Engineer: The target is a DinB family protein from Pedobacter frigiditerrae, with this sequence: MNPPQTQEYPEWGKTYIKLVEGDVIELLTQQASDFPNFINNLIEKGDYAYAPGKWTIKELIGHIIDTERILVYRLLCIARGEKAALPGFEEDDYVASAHFKDRSLFSFSEEFALMRKSNMYFINSLNEAELSNVGNANGKDMTARSLVFVLAGHILHHVNVIKERYL

The starting nanobody, numbered sequentially along its chain, is: QVQLQESGGGLVQPGGSLRLSCAASGSVSKIESTGWYRQDPGKGRELVALITKDGGIGYAGSVKGRFTISRDNAKNTVYLEMSSLKPEDTAVYYCNAEVKGEEPSLFDFWGQGTQVTVSS

Modelled complex:
């Protein structure tokens, strides 16, 4: 799958898409095992935050899982030719209401592994025409292709955030 | 947009002190937190100290008790007072601002970096 051109996504997408190198499908597939392994190695750090007001590691991981669900929903709609504007979401409100602190890191790692494996069947089904479809999410136009790359880059980004700020 | 200008780096002997400054300009009212990160050649970048808009402060364990972060709101400037400096504190120090945006909810802006060298 070729990377999206810069006109295919809004400025915020660049943060994630720029991190993706090589074959995105291979990367997404490998993340289904690499990210759960990374989560499981964060033993005893789940409740840690690097400053007051910042998310704990559990809250950040829960946000990652919520975001995969939302981004795959957007990918589905856009790939299916949906023309209606898709809603945004308030990340802080979702984290505040989700009770992520009550879950174990292992529970998160299993959920992500199952979720990404399921999503790979859908992603692998997409053809070039579907990948080139343009939709609107939170007031911004983007292609289905760009969302596939954002899915991979979002994991890479937050792994870097954990390494730089929490470890 | 936010622009960050760092100053105060230099060469110092072990046990010495330095004060780093990070002056912010542009859309400064949108800054959620400002922090100092450092990076050795060939290593990943690590958080050193951070101050949130609400006054929350965090330090890396390796610098706690030796470094102090503070903010002057009138000057839109964040300071890192570094004392009892050690050779392992040698790094390029970067200022970072996390700014509230749309999706994703935060954007990072980085300064150009300032070299701190602690030589024995």
């Amino acid at each position: 799958m070729n990377p999206p051109q810069t006109q295919e996504y809004p400025e915020w997408g660049k943060t994630y898409i720029k991190l993706v190198e090589g074959d995105v499908i291979e990367l997404l597939t490998q993340q289904a095992s690499d990210f759960p392994n990374f989560i499981n190695n964060l033993i005893e750090k789940g409740d840690y935050a690097y400053a007051p007001g910042k998310w704990t590691i559990k809250e950040l991981i829960g946000h990652i899982i919520d975001t995969e669900r939302i981004l795959v929903y957007r990918l589905l709609c856009i790939a299916r030719g949906e023309k209606a504007a898709l809603p945004g979401f308030e990340e802080d409100d979702y984290v505040a209401s989700a009770h992520f602190k009550d879950r174990s890191l292992f529970s998160f790692s299993e959920e992500f592994a199952l979720m990404r494996k399921s999503n790979m069947y859908f992603i692998n089904s997409l053809n070039e025409a579907e990948l080139s479809n343009v939709g609107n999410a939170n007031g911004k136009d983007m292609t289905a292709r760009s969302l596939v790359f954002v899915l991979a880059g979002h994991i890479l980004h937050h792994v870097n955030v954990i390494k730089e700020r929490y470890l | 947009q936010v622009q960050l200008q760092e100053s105060g780096g230099g060469l110092v002997q072990p046990g010495g002190s330095l004060r780093l400054s990070c002056a912010a300009s542009g859309s400064v009212s949108k800054i959620e937190s400002t922090g100092w990160y450092r990076q050795d050649p060939g290593k990943g970048r690590e958080l050193v100290a951070l101050i949130t808009k609400d006054g929350g402060i965090g330090y890396a364990g390796s610098v706690k008790g030796r470094f102090t972060i503070s903010r002057d709101n009138a000057k839109n400037t964040v300071y890192l007072e570094m004392s009892s400096l050690k050779p392992e504190d040698t790094a390029v120090y970067y200022c970072n601002a996390e700014v509230k945006g749309e999706e994703p909810s935060l954007f990072d802006f980085w300064g150009q970096g300032t070299q701190v060298t602690v030589s024995s």

Analyst: All structures and binding changes here come from computer prediction, not from lab measurement.

Engineer: What happens with T52S and G56S, both in the binder's CDR2?

Analyst: The mutant scores far below the starting design, and the model finds no reliable placement for it. Binder Thr52 only grazes target Pro52 and Lys54, and binder Gly56 only grazes that proline, so lost contacts explain little. The loop's shape may depend on threonine's branching or glycine's flexibility, but the edits can't be separated.

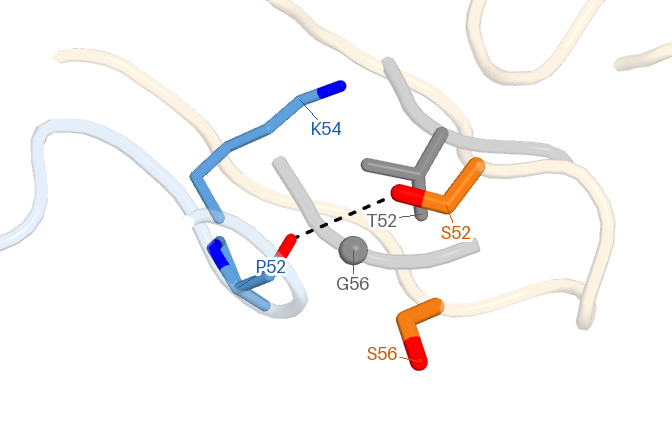
T52S and G56S near target Pro52 and Lys54, with old side chains in gray, new ones in orange and target residues in blue. Here and below, any dashes link polar atoms that lie close in one sampled model; the text follows the consensus of the predictions, so the two can differ.

Engineer: And E32R, in CDR1?

Analyst: That is a large predicted loss. Binder Glu32 has no consistent partner, while Arg32 forms a salt bridge with target Asp92. Elsewhere, though, the framework loosens: binder Arg45 and Leu47 lose their hold on target Glu164, and Leu47 also leaves target Arg165. Those losses may outweigh the new bridge and some added CDR3 packing.

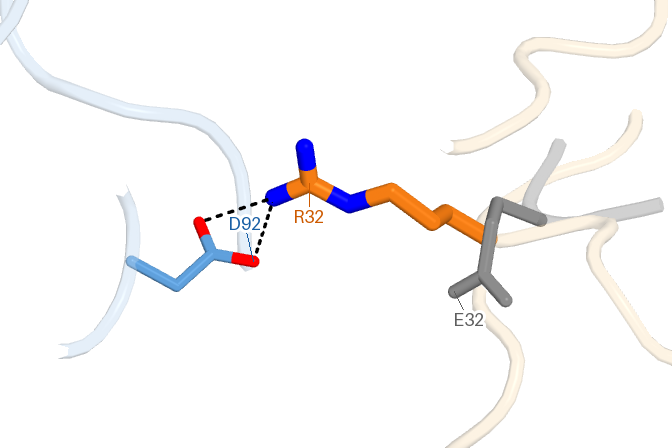
E32R with target Asp92.

Engineer: What about S105G with L106D, in CDR3?

Analyst: The pair is predicted to improve binding, and this mutant becomes the best design so far. Binder Ser105 hydrogen-bonds to target Glu91, and Gly105 does so through its backbone. Neither leucine nor aspartate at binder position 106 has a lasting contact. Glycine may help the loop settle, or aspartate may suit an exposed spot, but neither can be credited alone.

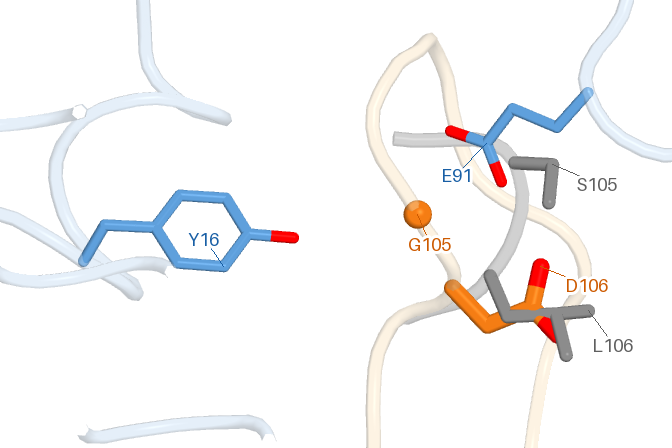
S105G and L106D with target Tyr16 and Glu91.

Engineer: How does L50P, in CDR2, do on that background?

Analyst: It scores about level with the best design so far and isn't kept. Binder Leu50 rests against target Lys54 in this model, whereas proline rests against target Tyr50. One small nonpolar contact seems to substitute for another.

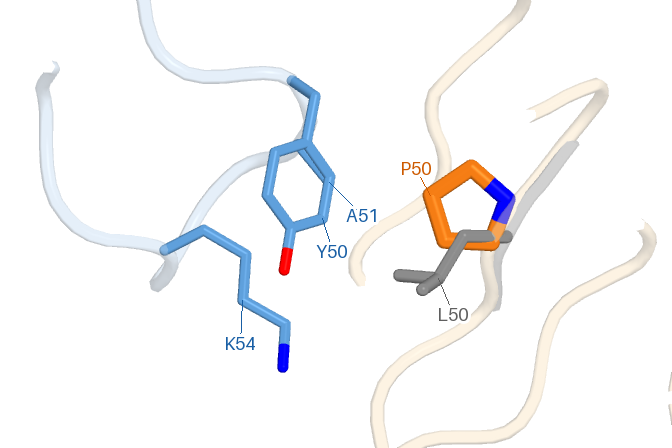
L50P with target Tyr50, Ala51 and Lys54.

Engineer: What do S33M in CDR1 and K100E in CDR3 do together?

Analyst: They are predicted to impair binding severely, leaving no trustworthy model of the complex. Binder Ser33 normally hydrogen-bonds to target Lys54, and binder Lys100 forms a salt bridge with target Asp92. Methionine lacks the hydroxyl, and glutamate would bring negative charge toward an acidic residue. Either could be responsible.

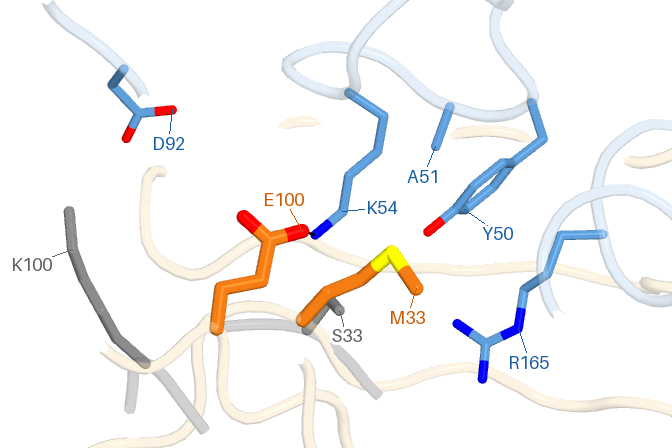
S33M and K100E with target Tyr50, Ala51, Lys54, Asp92 and Arg165.

Engineer: How about T52N in CDR2 with P104G in CDR3?

Analyst: This mutant falls far below the best design so far. Binder Asn52 gains a hydrogen bond to the backbone of target Pro52. Binder Pro104 lies against target Trp12, Tyr16 and Thr67, and glycine trades that packing for backbone hydrogen bonds to target Tyr16 and Glu91. Binder Glu103 also loses touch with target Gly88 and Phe89. The new bonds may not make up for lost packing and rigidity, though T52N could contribute too.

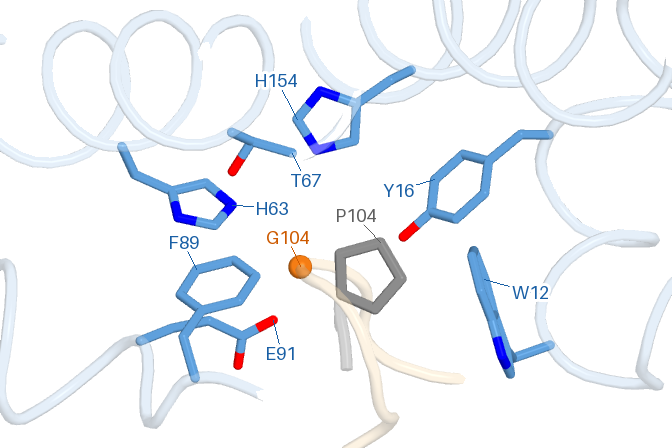
P104G with target Trp12, Tyr16, His63, Thr67, Phe89, Glu91 and His154.

Engineer: And P104L alone?

Analyst: It gives a predicted gain and is carried forward. Binder Leu104 keeps proline's contacts with target Trp12 and Thr67 and extends to Leu71, Phe89 and Glu91. Its backbone, which now has the amide hydrogen that proline lacks, bonds to target Tyr16 and Glu91. Filling this largely hydrophobic pocket appears to outweigh losses nearby, including binder Gly105's bond to target Glu91 and binder Phe107's contact with target Trp12.

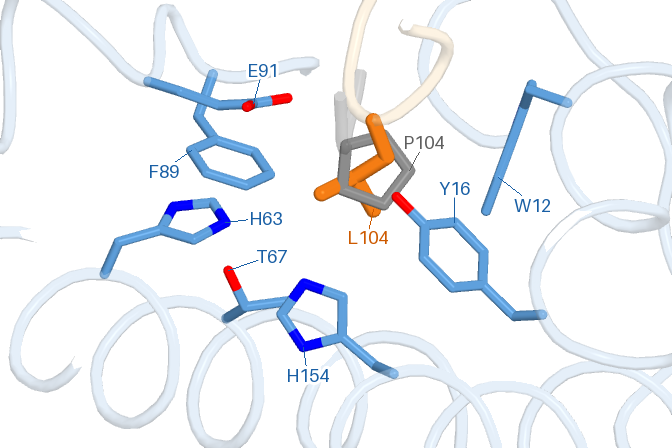
P104L with target Trp12, Tyr16, His63, Thr67, Phe89, Glu91 and His154.

Engineer: What does E103Q do, one residue earlier?

Analyst: It is predicted to diminish binding. Binder Glu103 forms a salt bridge with target Arg74 and a hydrogen bond to the backbone of target Phe89. Glutamine hydrogen-bonds to target Arg74 and Asn138 and touches Trp12, but it has neither the charge pairing nor that backbone bond. With the shapes so similar, the negative charge probably matters.

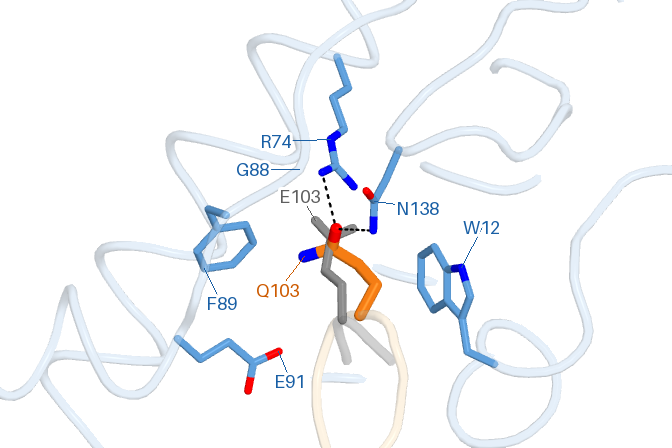
E103Q with target Trp12, Arg74, Gly88, Phe89, Glu91 and Asn138.

Engineer: Suppose S33D is combined with L104P.

Analyst: The mutant scores below the best design so far. Binder Asp33 turns serine's hydrogen bond with target Lys54 into a salt bridge, while binder Pro104 gives up leucine's contacts with target Leu71, Phe89 and Glu91. Since leucine beats proline as a single edit, the reversal likely contributes. The aspartate's own effect is unresolved.

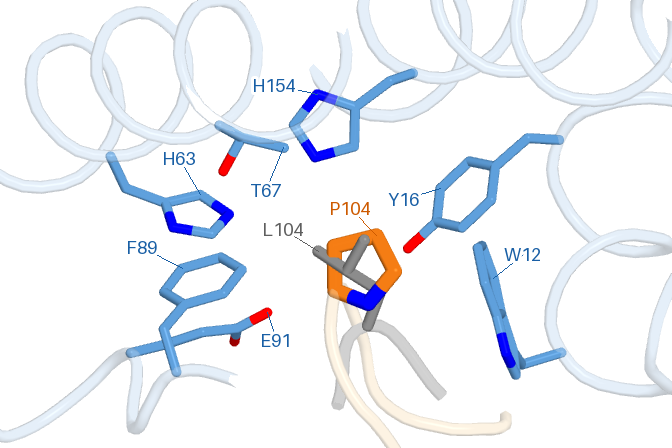
L104P with target Trp12, Tyr16, His63, Thr67, Phe89, Glu91 and His154.

Engineer: And S33T with L104H?

Analyst: The predicted loss is large. Binder Thr33 keeps the hydrogen bond to target Lys54 and adds packing against it. Binder His104 sits among target Trp12, Tyr16, Leu71 and Phe89 and bonds to Arg74, but no longer meets Thr67. The contacts don't explain such a drop. Burying a polar ring may be costly, or threonine may fit poorly.

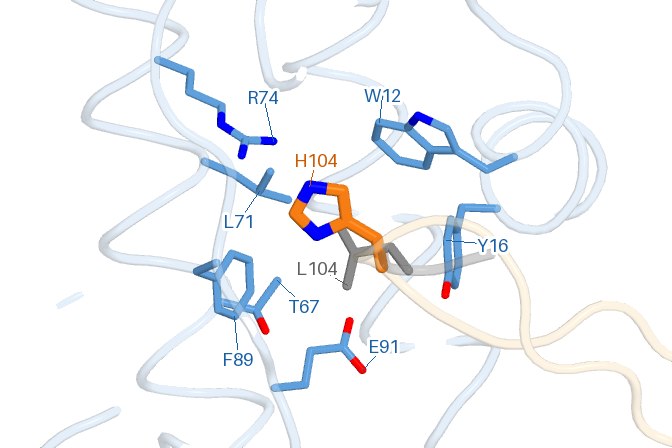
L104H with target Trp12, Tyr16, Thr67, Leu71, Arg74, Phe89 and Glu91.

Engineer: Where does L104V with D108A, also in CDR3, land?

Analyst: Far below the best design so far. The shorter binder Val104 still touches target Trp12, Thr67 and Phe89, but loses Leu71 and Glu91. Binder Ala108 cannot make aspartate's salt bridge with target Arg165. A less well filled pocket and a missing charge pair could both be at fault.

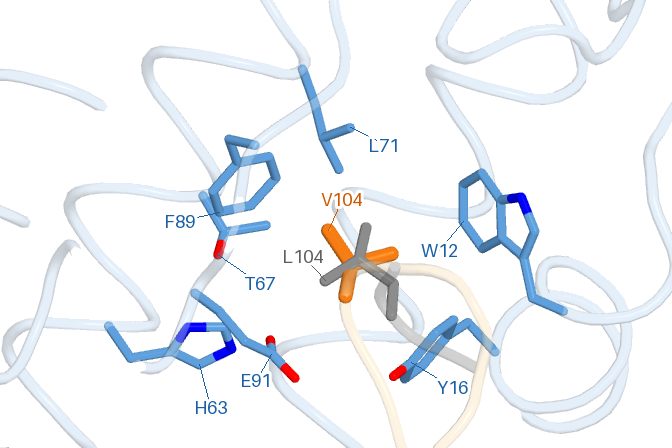
L104V with target Trp12, Tyr16, His63, Thr67, Leu71, Phe89 and Glu91.

Engineer: What about G58Y, in CDR2?

Analyst: It is predicted to impair binding sharply. Binder Gly58 just brushes target Tyr50 and Ala51, and tyrosine finds no stable partner. Farther away, binder Glu103 swaps its bond to the backbone of target Phe89 for one to Asn138. Perhaps the ring has no room and shifts the binder, though the contacts don't establish that.

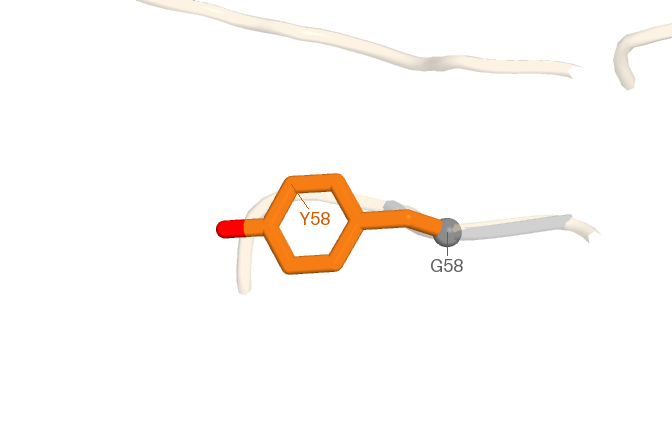
G58Y, with the old binder laid onto the new pose and no target residue close enough to be drawn.

Engineer: How does S33Q fare alone?

Analyst: It brings a predicted loss. Binder Gln33 hydrogen-bonds to target Lys54 just as serine does, but the salt bridge from binder Glu98 to that lysine disappears. The longer side chain may disturb an arrangement in which serine and glutamate share the lysine.

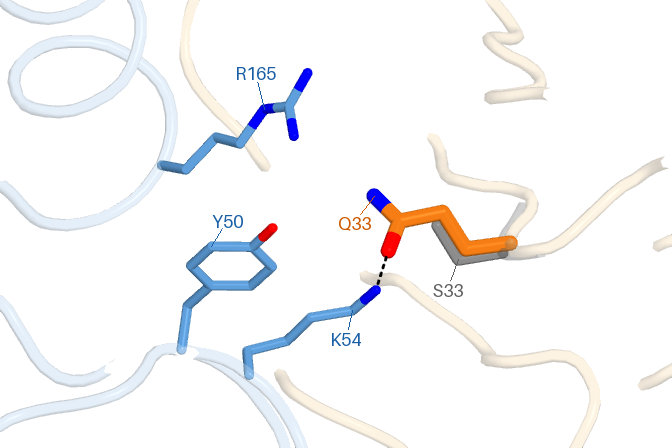
S33Q with target Tyr50, Lys54 and Arg165.

Engineer: And L50H?

Analyst: This edit is predicted to diminish binding. In this comparison binder Leu50 leans on target Tyr50, and histidine touches Ala51 and Lys54 as well. Wider contact need not mean a better fit. Given that proline is tolerated, the site may prefer a compact nonpolar side chain to a polar ring.

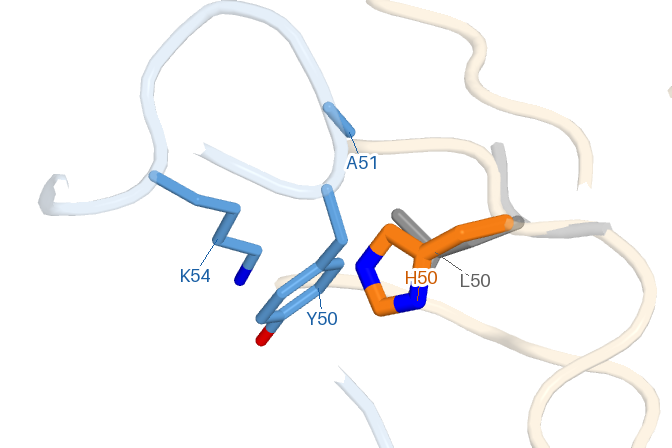
L50H with target Tyr50, Ala51 and Lys54.

Engineer: What comes of L50Y with L104Y?

Analyst: A large predicted loss, with no dependable binding pose. The binder's leucines normally meet target Tyr50 and the pocket around target Trp12, respectively. Tyrosine is bulkier and carries a hydroxyl, so it could crowd either site, but there are no reliable new contacts to check.

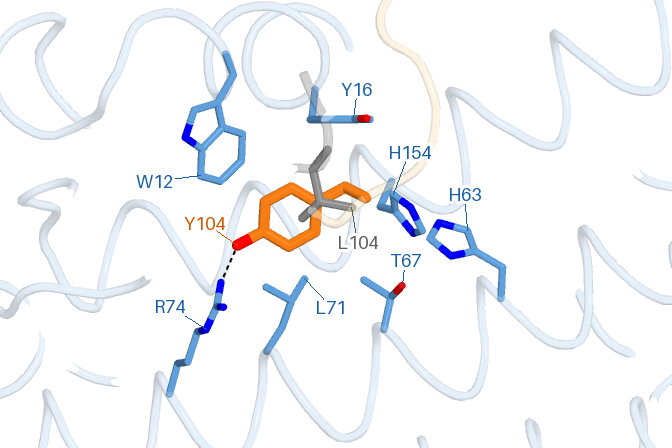
L104Y with target Trp12, Tyr16, His63, Thr67, Leu71, Arg74 and His154.

Engineer: What about E32R together with E102N, in CDR3?

Analyst: The pair is predicted to boost binding, and both edits are kept. Binder Arg32, unlike glutamate, forms a salt bridge with target Asp92. Binder Asn102 gives up glutamate's bridge to target Lys140 and settles against Trp12. Binder Lys100 gains bridges to target Glu90 and Glu91, and binder Glu98 bonds to target Tyr50, although binder Leu104 loses its Phe89 contact and its bond to Glu91.

Both edits make the binder less negative, which may suit the target's acidic stretch. E32R alone scores far below the starting design, but here the framework contacts survive. The difference could come from E102N or from the CDR3 edits already adopted.

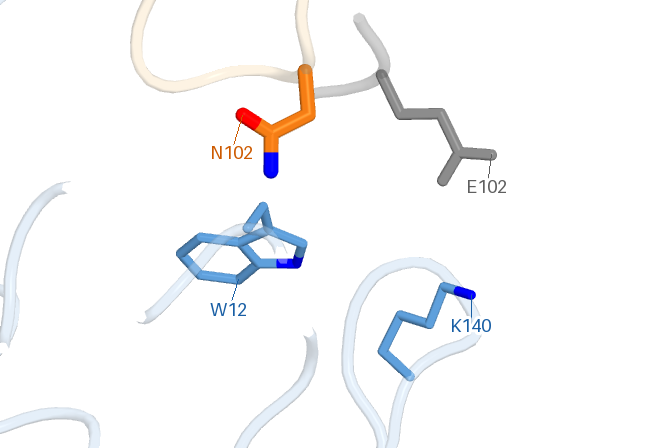
E102N with target Trp12 and Lys140.

Engineer: Which design is best overall?

Analyst: The one carrying E32R, E102N, P104L, S105G and L106D. It scores far above the start, with a confidently predicted interface, and its sequence is: QVQLQESGGGLVQPGGSLRLSCAASGSVSKIRSTGWYRQDPGKGRELVALITKDGGIGYAGSVKGRFTISRDNAKNTVYLEMSSLKPEDTAVYYCNAEVKGNELGDFDFWGQGTQVTVSS

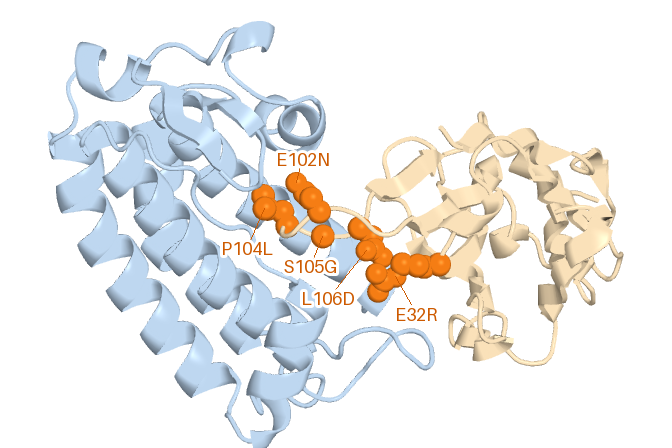
The whole final complex, with the target in pale blue, the binder in pale orange and the side chains that differ from the start as orange spheres.

Engineer: So what does this target want from a binder?

Analyst: The predictions favor a flexible hydrophobic side chain at binder position 104, with leucine the best of those tried. In the final model it nestles against target Trp12, Tyr16, Thr67 and His154, while its backbone bonds to Tyr16, His63, His154 and His158. Binder Asn102 and Phe107 also flank target Trp12.

Around that pocket, they favor matched charges. Binder Glu103 pairs with target Arg74, binder Glu98 with target Lys54 and Arg165, and binder Asp108 with that same arginine. The target's Glu90, Glu91 and Asp92 take positive partners, binder Lys100 and, in this background, Arg32. Binder Asp106 lies near the like-charged target Glu91, so its presence doesn't show that it helps.

They also favor keeping the binder's small Ser33 and Gly58, a compact nonpolar residue at position 50, and the framework grip of Tyr37, Arg45 and Leu47 on target Glu164 and Arg165. They disfavor rings such as histidine or tyrosine at binder positions 50 and 58, neutralizing Glu103, and adding a contact at the expense of an existing salt bridge to target Lys54 or Glu164. Changes to binder Thr52 and Gly56, and rings at position 104, also look risky, though they appear only in paired edits.